Interviewer: A tryptophan sits in a helix at the binding site of our target, a bacterial Fido domain-containing protein. Here is the target: MEPVRNDTTTDRRTAVELAKRLLVDLIWRTAKIEVDGVTFPDTQEIFDGRAPEGMSVDDIVTVNNIKRAWRFLLDNIDYPVDWQYIREYNRIIGEGLVRDAGRLREYGVRVGGTGWVPEIPAVESSQERVRGILEESEGEDTAMLLFGAVTRGQWFSDGNKRTALMVANHQLIHDGIGVFSIPPEDKAQFVSMLLRYYETGDYSRLSDWLSQNAVGHVPGGLTLAQSSGVVEKTNDAVNGMGIVPGVPLDGLDGGSGLLG

And the starting minibinder, 85 residues long: SKKEKEEENEKVKKKLIELLEKLQNKDLSKEEKKEILKEIQENVKYLAKQGYKLAKMAYHSVLGILFKEGVLSKEEVEERPKALQ

Predicted structure:
């Protein structure tokens, strides 16, 4: 008789609750990759609907678009990530900042910090790359492979890194595995490895580093009662202080737009 | 030993849960909340050193909440995480 295993749906709900509790920090870490001066309190103010003093309008919009991308993720987390979701994440991230947000670029781009020049993407081969990853991998491996493909594919004129972060999170949370973020103290190391990946096409070093440093695993996957109790009581403490940022009690209704 | 360290880790996690529950008391003063934060900080610092990546993020969430409530200033939210080192 095989032991009872965790239900994937239960693990997904636990990962969703983890993401909700960590949401402002996740948004901040995503924004920190592009907006060097953004602070956690600035992000909290934007999350709460205020404009922090001293931030430019474009930077505030950048952070707010990441918040909106997280709302979209949480509203749609029961669906597996695919090509259409990848494009939609990019569209949301670039809204009001990028003319062709969500569309494959039709022109050359330069990537800062490297002499490597990405090819102009073709729709058919880009879609096939995503399909192949989804067919040949699962779970955390899928998240890592999608991150690598989205970042180096340079399918969009802007926002490829932020799109890749959202896509990896969608996959990890959907599968109940955890959340994905680049620790701010490791940004320089991340950028260095990313540029090497761009220049060589060799993902192995960056992929290993991401698996070791960027994934925050759901504790509940280890012991149901104890891990669920820790996550649930942490969530209750946050809720009891009048703050479940961006997720109403019904969680899956139109009210999820209040992440913003 | 490895077993002793894991038992200590679980003890600290349980203490952290108790402190977070204590913060839910709506009758707490601003100063009482800050005193509970000092205890939370010590437990988070320990867990972070043990490799629990989520401990610092959970701490930030609590700081963000208290910032929104006016318990902590912007400067306090920026400074308090430095004590985790």
């Amino acid at each position: 008789m095989e032991p009872v295993r965790n239900d994937t749906t239960t693990d997904r709900r636990t990962a969703v609750e983890l993401a909700k509790r960590l949401l402002v920090d996740l948004i901040w870490r995503t924004a920190k990759i592009e907006v060097d001066g953004v602070t956690f309190p600035d992000t909290q103010e934007i999350f709460d609907g205020r404009a922090p003093e001293g931030m430019s309008v474009d930077d505030i919009v950048t952070v707010n678009n990441i918040k909106r991308a997280w709302r979209f993720l949480l509203d749609n987390i029961d669906y597996p990530v695919d090509w259409q979701y990848i494009r939609e994440y990019n569209r949301i991230i670039g809204e009001g900042l990028v003319r062709d947000a969500g569309r494959l670029r039709e022109y050359g781009v330069r990537v800062g910090g490297t002499g490597w020049v990405p090819e102009i993407p073709a729709v058919e081969s880009s879609q096939e790359r995503v399909r192949g990853i989804l067919e040949e991998s699962e779970g955390e491996d899928t998240a890592m492979l999608l991150f690598g493909a989205v970042t180096r594919g340079q399918w969009f004129s802007d926002g490829n890194k932020r799109t890749a972060l959202m896509v990896a999170n969608h996959q990890l949370i959907h599968d109940g595995i955890g959340v994905f973020s680049i620790p701010p103290e490791d940004k320089a190391q991340f950028v260095s490895m990313l540029l090497r990946y761009y220049e060589t096409g060799d993902y192995s070093r960056l992929s290993d580093w991401l698996s070791q440093n960027a994934v925050g695993h759901v504790p509940g996957g280890l012991t149901l009662a104890q891990s669920s109790g820790v996550v649930e009581k942490t969530n209750d403490a946050v809720n009891g202080m009048g703050i479940v940022p961006g997720v109403p009690l019904d969680g899956l209704d139109g009210g999820s737009g209040l992440l913003g | 030993s490895k077993k002793e360290k894991e038992e200590e880790n679980e003890k600290v996690k349980k203490k952290l849960i108790e402190l977070l529950e204590k913060l839910q008391n709506k009758d707490l003063s601003k100063e009482e909340k800050k005193e509970i934060l000092k205890e939370i900080q010590e437990n988070v610092k320990y867990l972070a050193k043990q490799g629990y990546k989520l401990a610092k993020m959970a701490y930030h969430s609590v700081l963000g909440i208290l910032f929104k409530e006016g318990v902590l200033s912007k400067e306090e939210v920026e400074e308090r995480p430095k004590a985790l080192q």

How does the binder meet that tryptophan?

Designer: Every structure and outcome here is a computer prediction, with no laboratory measurement behind it. The tryptophan is target W28, and binder H60 rests against it while hydrogen-bonding to target D25. Binder helix 3 supplies most contacts, and helix 4 reaches target T39, P41 and D42. This design is our initial reference.

Interviewer: What happens to the binder with E to M at position 21, K to Y at 53 and K to V at 68?

Designer: Predicted binding is greatly reduced, and no reliable placement emerges. In the reference, loop residue K53 hydrogen-bonds to the backbone of target Q212, K68 forms a salt bridge with target D48, and E21 has no steady partner. Losing the lysines may hurt, but the effects can't be separated.

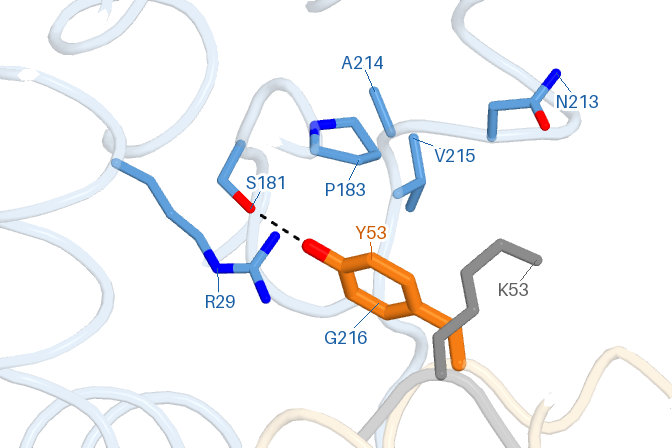
K to Y at 53 near target N213 and V215, with the old side chain gray, the new one orange and target residues blue. These views use one predicted model apiece and draw its polar contacts as dashes; the description keeps to bonds found in a majority of the models.

Interviewer: And E to R at position 69, in helix 3?

Designer: The modelled interface deteriorates. E69 has no lasting target contact, so the contacts don't explain why this charge reversal leaves the binder's position uncertain.

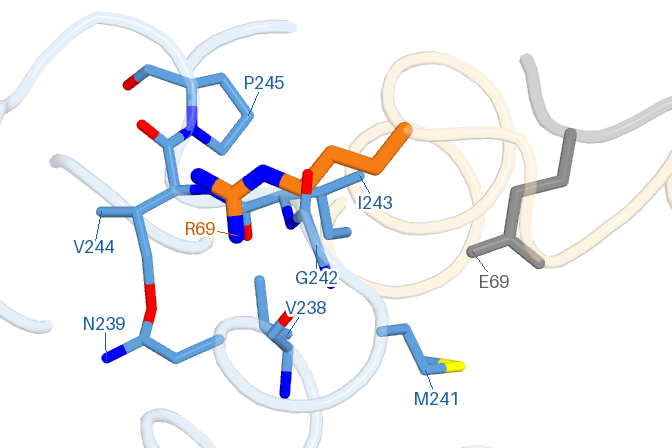
E to R at 69, laid onto the reference pose, near target V238 and I243.

Interviewer: What about I to A at position 17, E to Y at 69 and V to A at 77?

Designer: Predicted binding is reduced, with no dependable docking. Of these residues, only V77 steadily touches the target, at P41. Alanine would offer that proline ring less surface, though any of the mutations could be responsible.

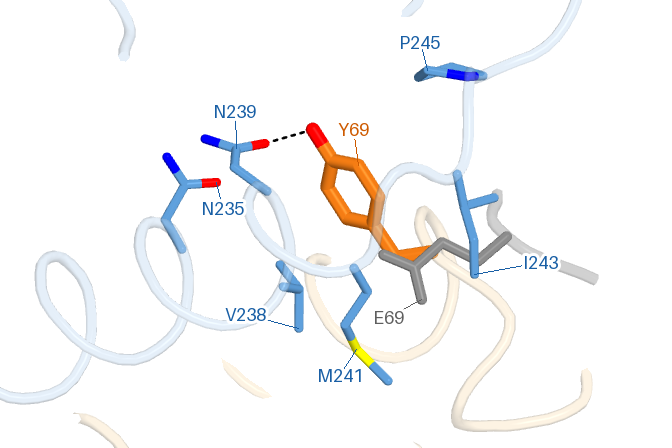
E to Y at 69 near target N235, V238 and I243.

Interviewer: Take E to D at position 10, M to Y at 57 and E to L at 69.

Designer: The modelled interface deteriorates sharply, and the pose becomes unclear. Neither glutamate has a regular partner, whereas M57 lies among target L22, D25, L26 and R29. That makes it a suspect, but this design doesn't isolate it.

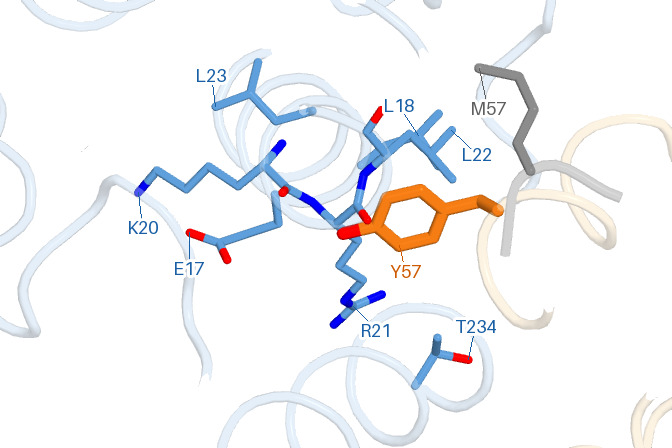
M to Y at 57, laid onto the reference pose, near target R21 and L22.

Interviewer: How does I to A at position 65 fare?

Designer: Predicted binding is reduced. I65 has no steady contact, while A65, in a shifted pose, touches target V238 and I243. Binder L16 also gains target V230, and binder L20 and E21 gain target K233. Added contacts need not mean a better interface.

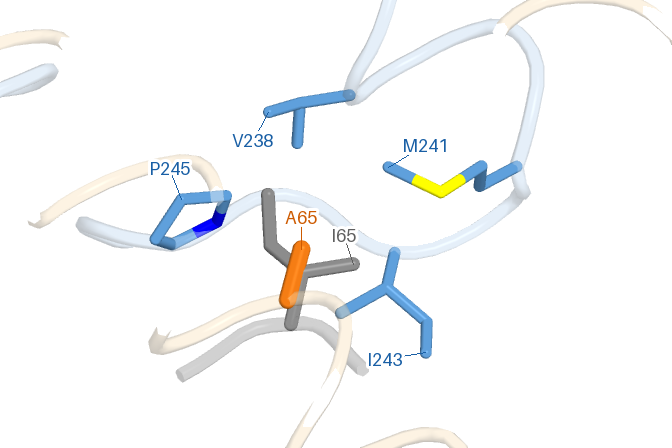
I to A at 65 near target V238 and I243.

Interviewer: And M to Y at position 57 alone?

Designer: There is a large reduction in predicted binding, and the binder finds no convincing seat. Flexible methionine can adapt to target L22, L26 and their charged neighbours, where a broad, rigid ring probably fits poorly.

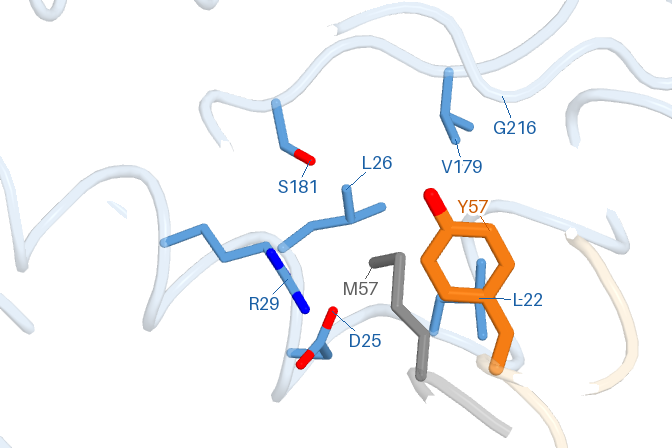
M to Y at 57 near target L22, D25, L26 and R29.

Interviewer: Suppose we combine A to S at position 58, H to F at 60 and I to Y at 65.

Designer: The modelled interface deteriorates badly, leaving no trustworthy arrangement. Phenylalanine can't reproduce H60's hydrogen bond to target D25, which may matter. But A58, which grazes target L22, and I65 change too, so blame stays unassigned.

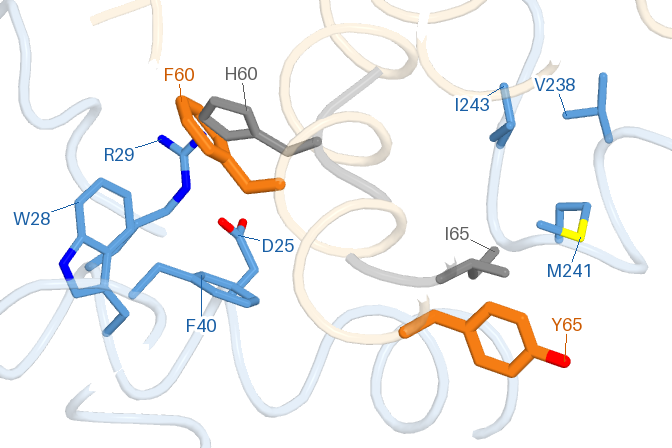
H to F at 60 and I to Y at 65, with target D25, W28, F40 and I243.

Interviewer: What about L to F at position 54, F to K at 67 and K to R at 74?

Designer: Predicted binding is much reduced, and the placement is unresolved. In the reference, L54 nestles against target L18 and G216, F67 covers target P41, Q44 and E45, and K74 pairs with target D42. Arginine keeps the charge, so added bulk at 54 or the lost ring at 67 seems the likelier cause.

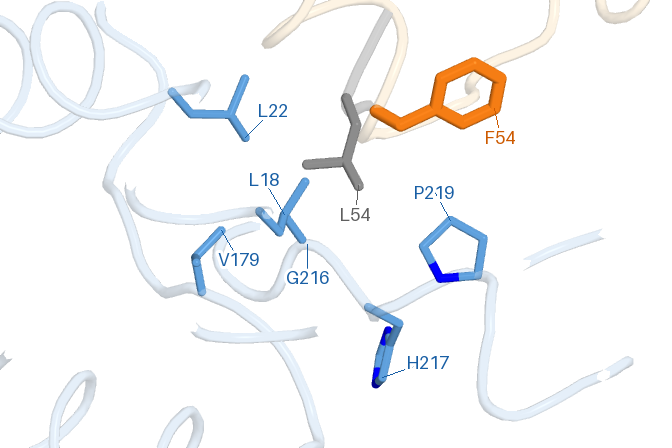
L to F at 54, laid onto the reference pose, near target L18 and G216.

Interviewer: And L to E at position 23, in helix 1?

Designer: The modelled interface deteriorates severely, with no settled pose. L23 makes no steady target contact. A charge there might disturb the binder's own helix packing, but that is conjecture.

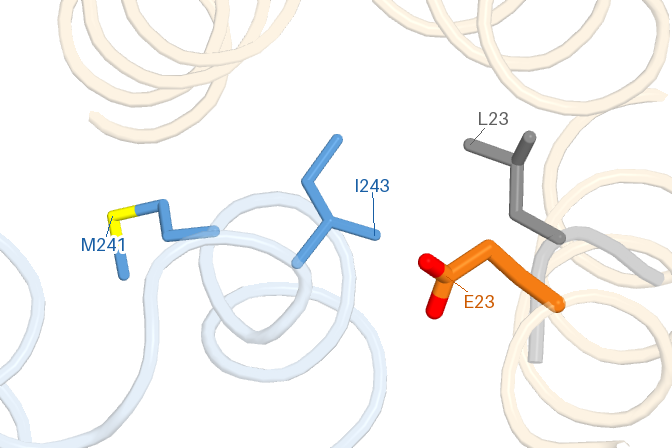
L to E at 23 near target M241 and I243.

Interviewer: What does K to I at position 13, in the same helix, do?

Designer: Predicted binding is improved, and this design becomes the reference. Neither side chain holds a target contact, so the benefit is presumably indirect. The pose shifts, and helix 1 now leans on the target.

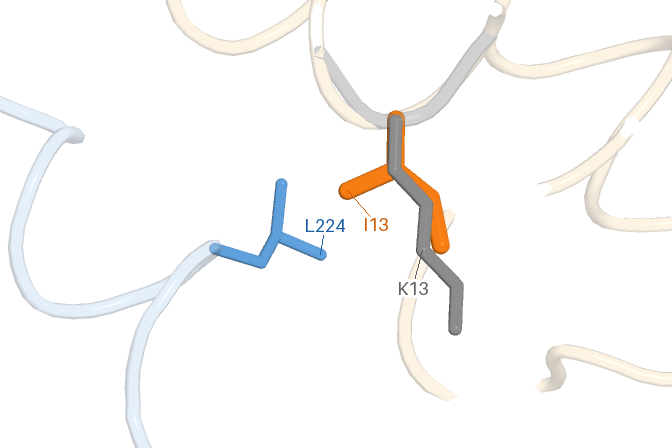
K to I at 13 near target L224, with the old binder laid onto the new pose.

Interviewer: Then I to L at position 17, L to V at 20 and V to Q at 77?

Designer: The modelled interface deteriorates markedly, and no clear docking remains. In the new reference, I17 touches target T223 and S227, L20 meets target S228, and V77 sits against target F40 and P41. Reshaping the first pair or making the third polar could each spoil the fit.

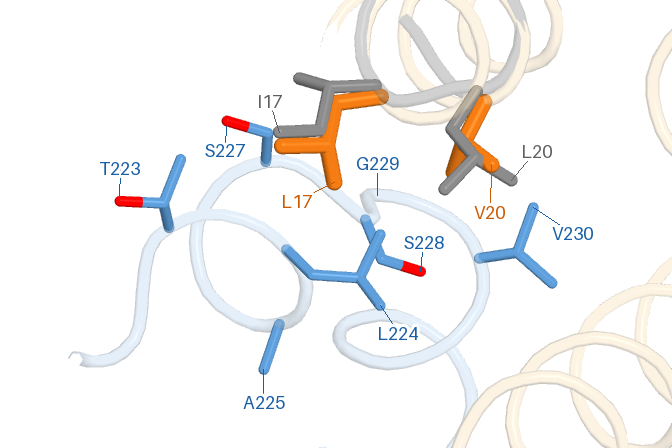
I to L at 17 and L to V at 20, laid onto the reference pose, near target T223, S227 and S228.

Interviewer: How about K to R at position 68?

Designer: Predicted binding is reduced. Arginine retains the salt bridge to target D48 but loses lysine's close packing against it, and the pose moves. Shape appears to matter alongside charge.

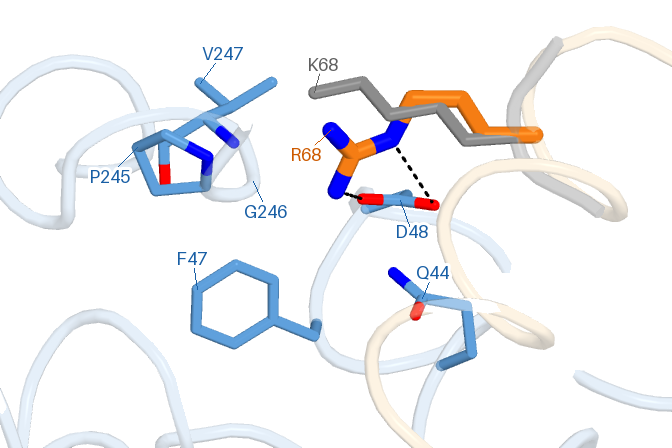
K to R at 68 near target Q44 and D48, with the old binder laid onto the new pose.

Interviewer: And L to Q at position 54, I to V at 65 and K to E at 68?

Designer: A steep reduction in predicted binding follows, with the binder's position in doubt. L54 loses its hydrophobic character beside target L18, G216 and P219, I65 shrinks beside target V230, and glutamate would repel target D48. Each could contribute.

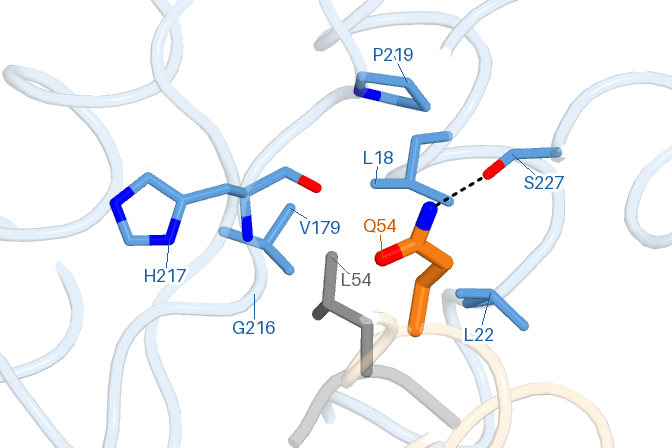
L to Q at 54 near target L18, G216 and P219.

Interviewer: What comes of A to I at position 58?

Designer: The modelled interface deteriorates. Alanine only brushes target L22, while isoleucine presses against target L224. The branched side chain may crowd the space or suit the helix less well.

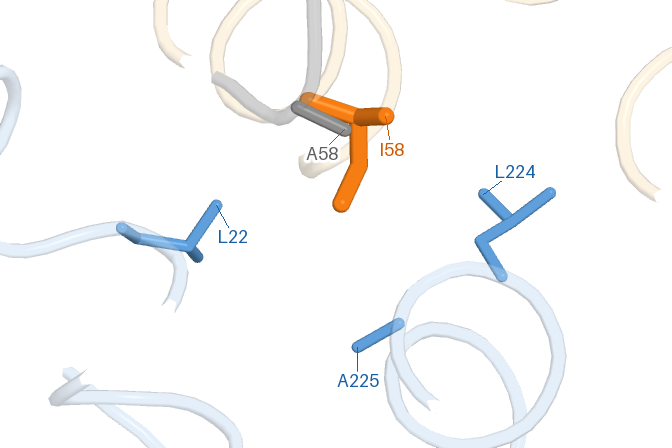
A to I at 58 near target L22 and L224.

Interviewer: And I to Y at position 65 alone?

Designer: Predicted binding is heavily reduced. Where I65 touches target V230, tyrosine meets target P245, G246 and V247, hydrogen-bonding to the P245 backbone. Binder Q24 and E10 gain contacts too, but the pose shifts, perhaps into a poorer overall fit.

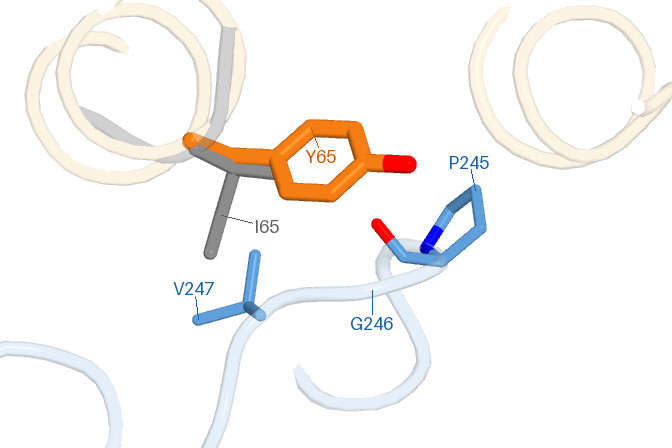
I to Y at 65 near target P245, G246 and V247, with the old binder laid onto the new pose.

Interviewer: What about Q to N at position 24, P to M at 81 and Q to N at 85?

Designer: The modelled interface improves, so all three mutations carry forward. Where P81 has no steady contact, M81 in helix 4 settles against target W28 and F40. The pose shifts, H60 lets go of W28, position 24 gives up target G229, and N85 skims target E185. Methionine against aromatic rings is a plausible explanation, though no design isolates it.

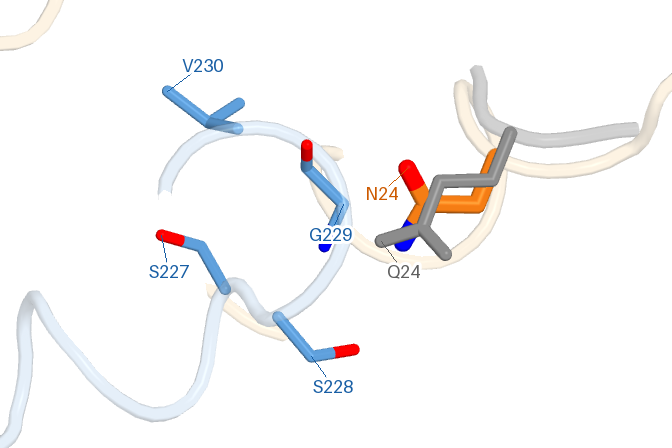
Q to N at 24 near target S228 and G229.

Interviewer: Which design is best overall?

Designer: That one, combining I13, N24, M81 and N85. Its predicted binding is greatly improved over the start, and its interface is modelled with confidence. Its sequence is: SKKEKEEENEKVIKKLIELLEKLNNKDLSKEEKKEILKEIQENVKYLAKQGYKLAKMAYHSVLGILFKEGVLSKEEVEERMKALN

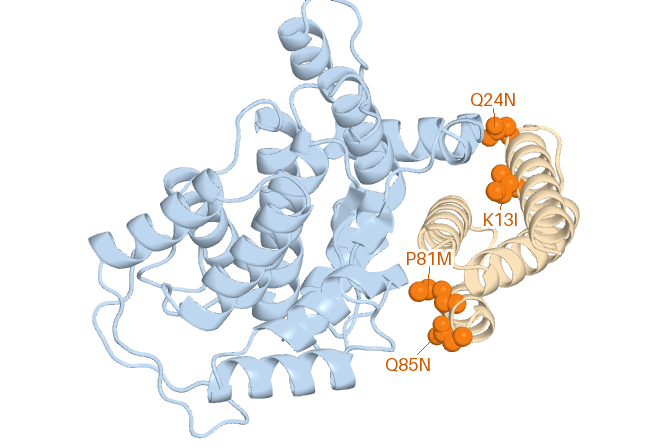
The final complex, target pale blue and binder pale orange, with side chains that differ from the start as orange spheres.

Interviewer: So what does this target want from a binder?

Designer: The predictions favor a helix 3 with flexible M57 against target L22 and L26, small A58 beside target L224, and K68 paired with target D48. The best design also sets hydrophobic L54 and F67 against target L18 and P41, and M81 against target W28 and F40, while binder V77 and E78 flank P41. Binder K53, H60 and S61 hydrogen-bond to target Q212, D25 and R21, respectively. Binder K56 pairs with target E185, and binder K74 with target D42 and E45.

Beyond those contacts, the predictions favor isoleucine at 13 and keeping L23, I65 and E69. They argue against tyrosine at 57 or 65, alanine at 65, isoleucine at 58, glutamate at 23 and arginine at 68 or 69, even where the swap adds contacts or preserves a charge.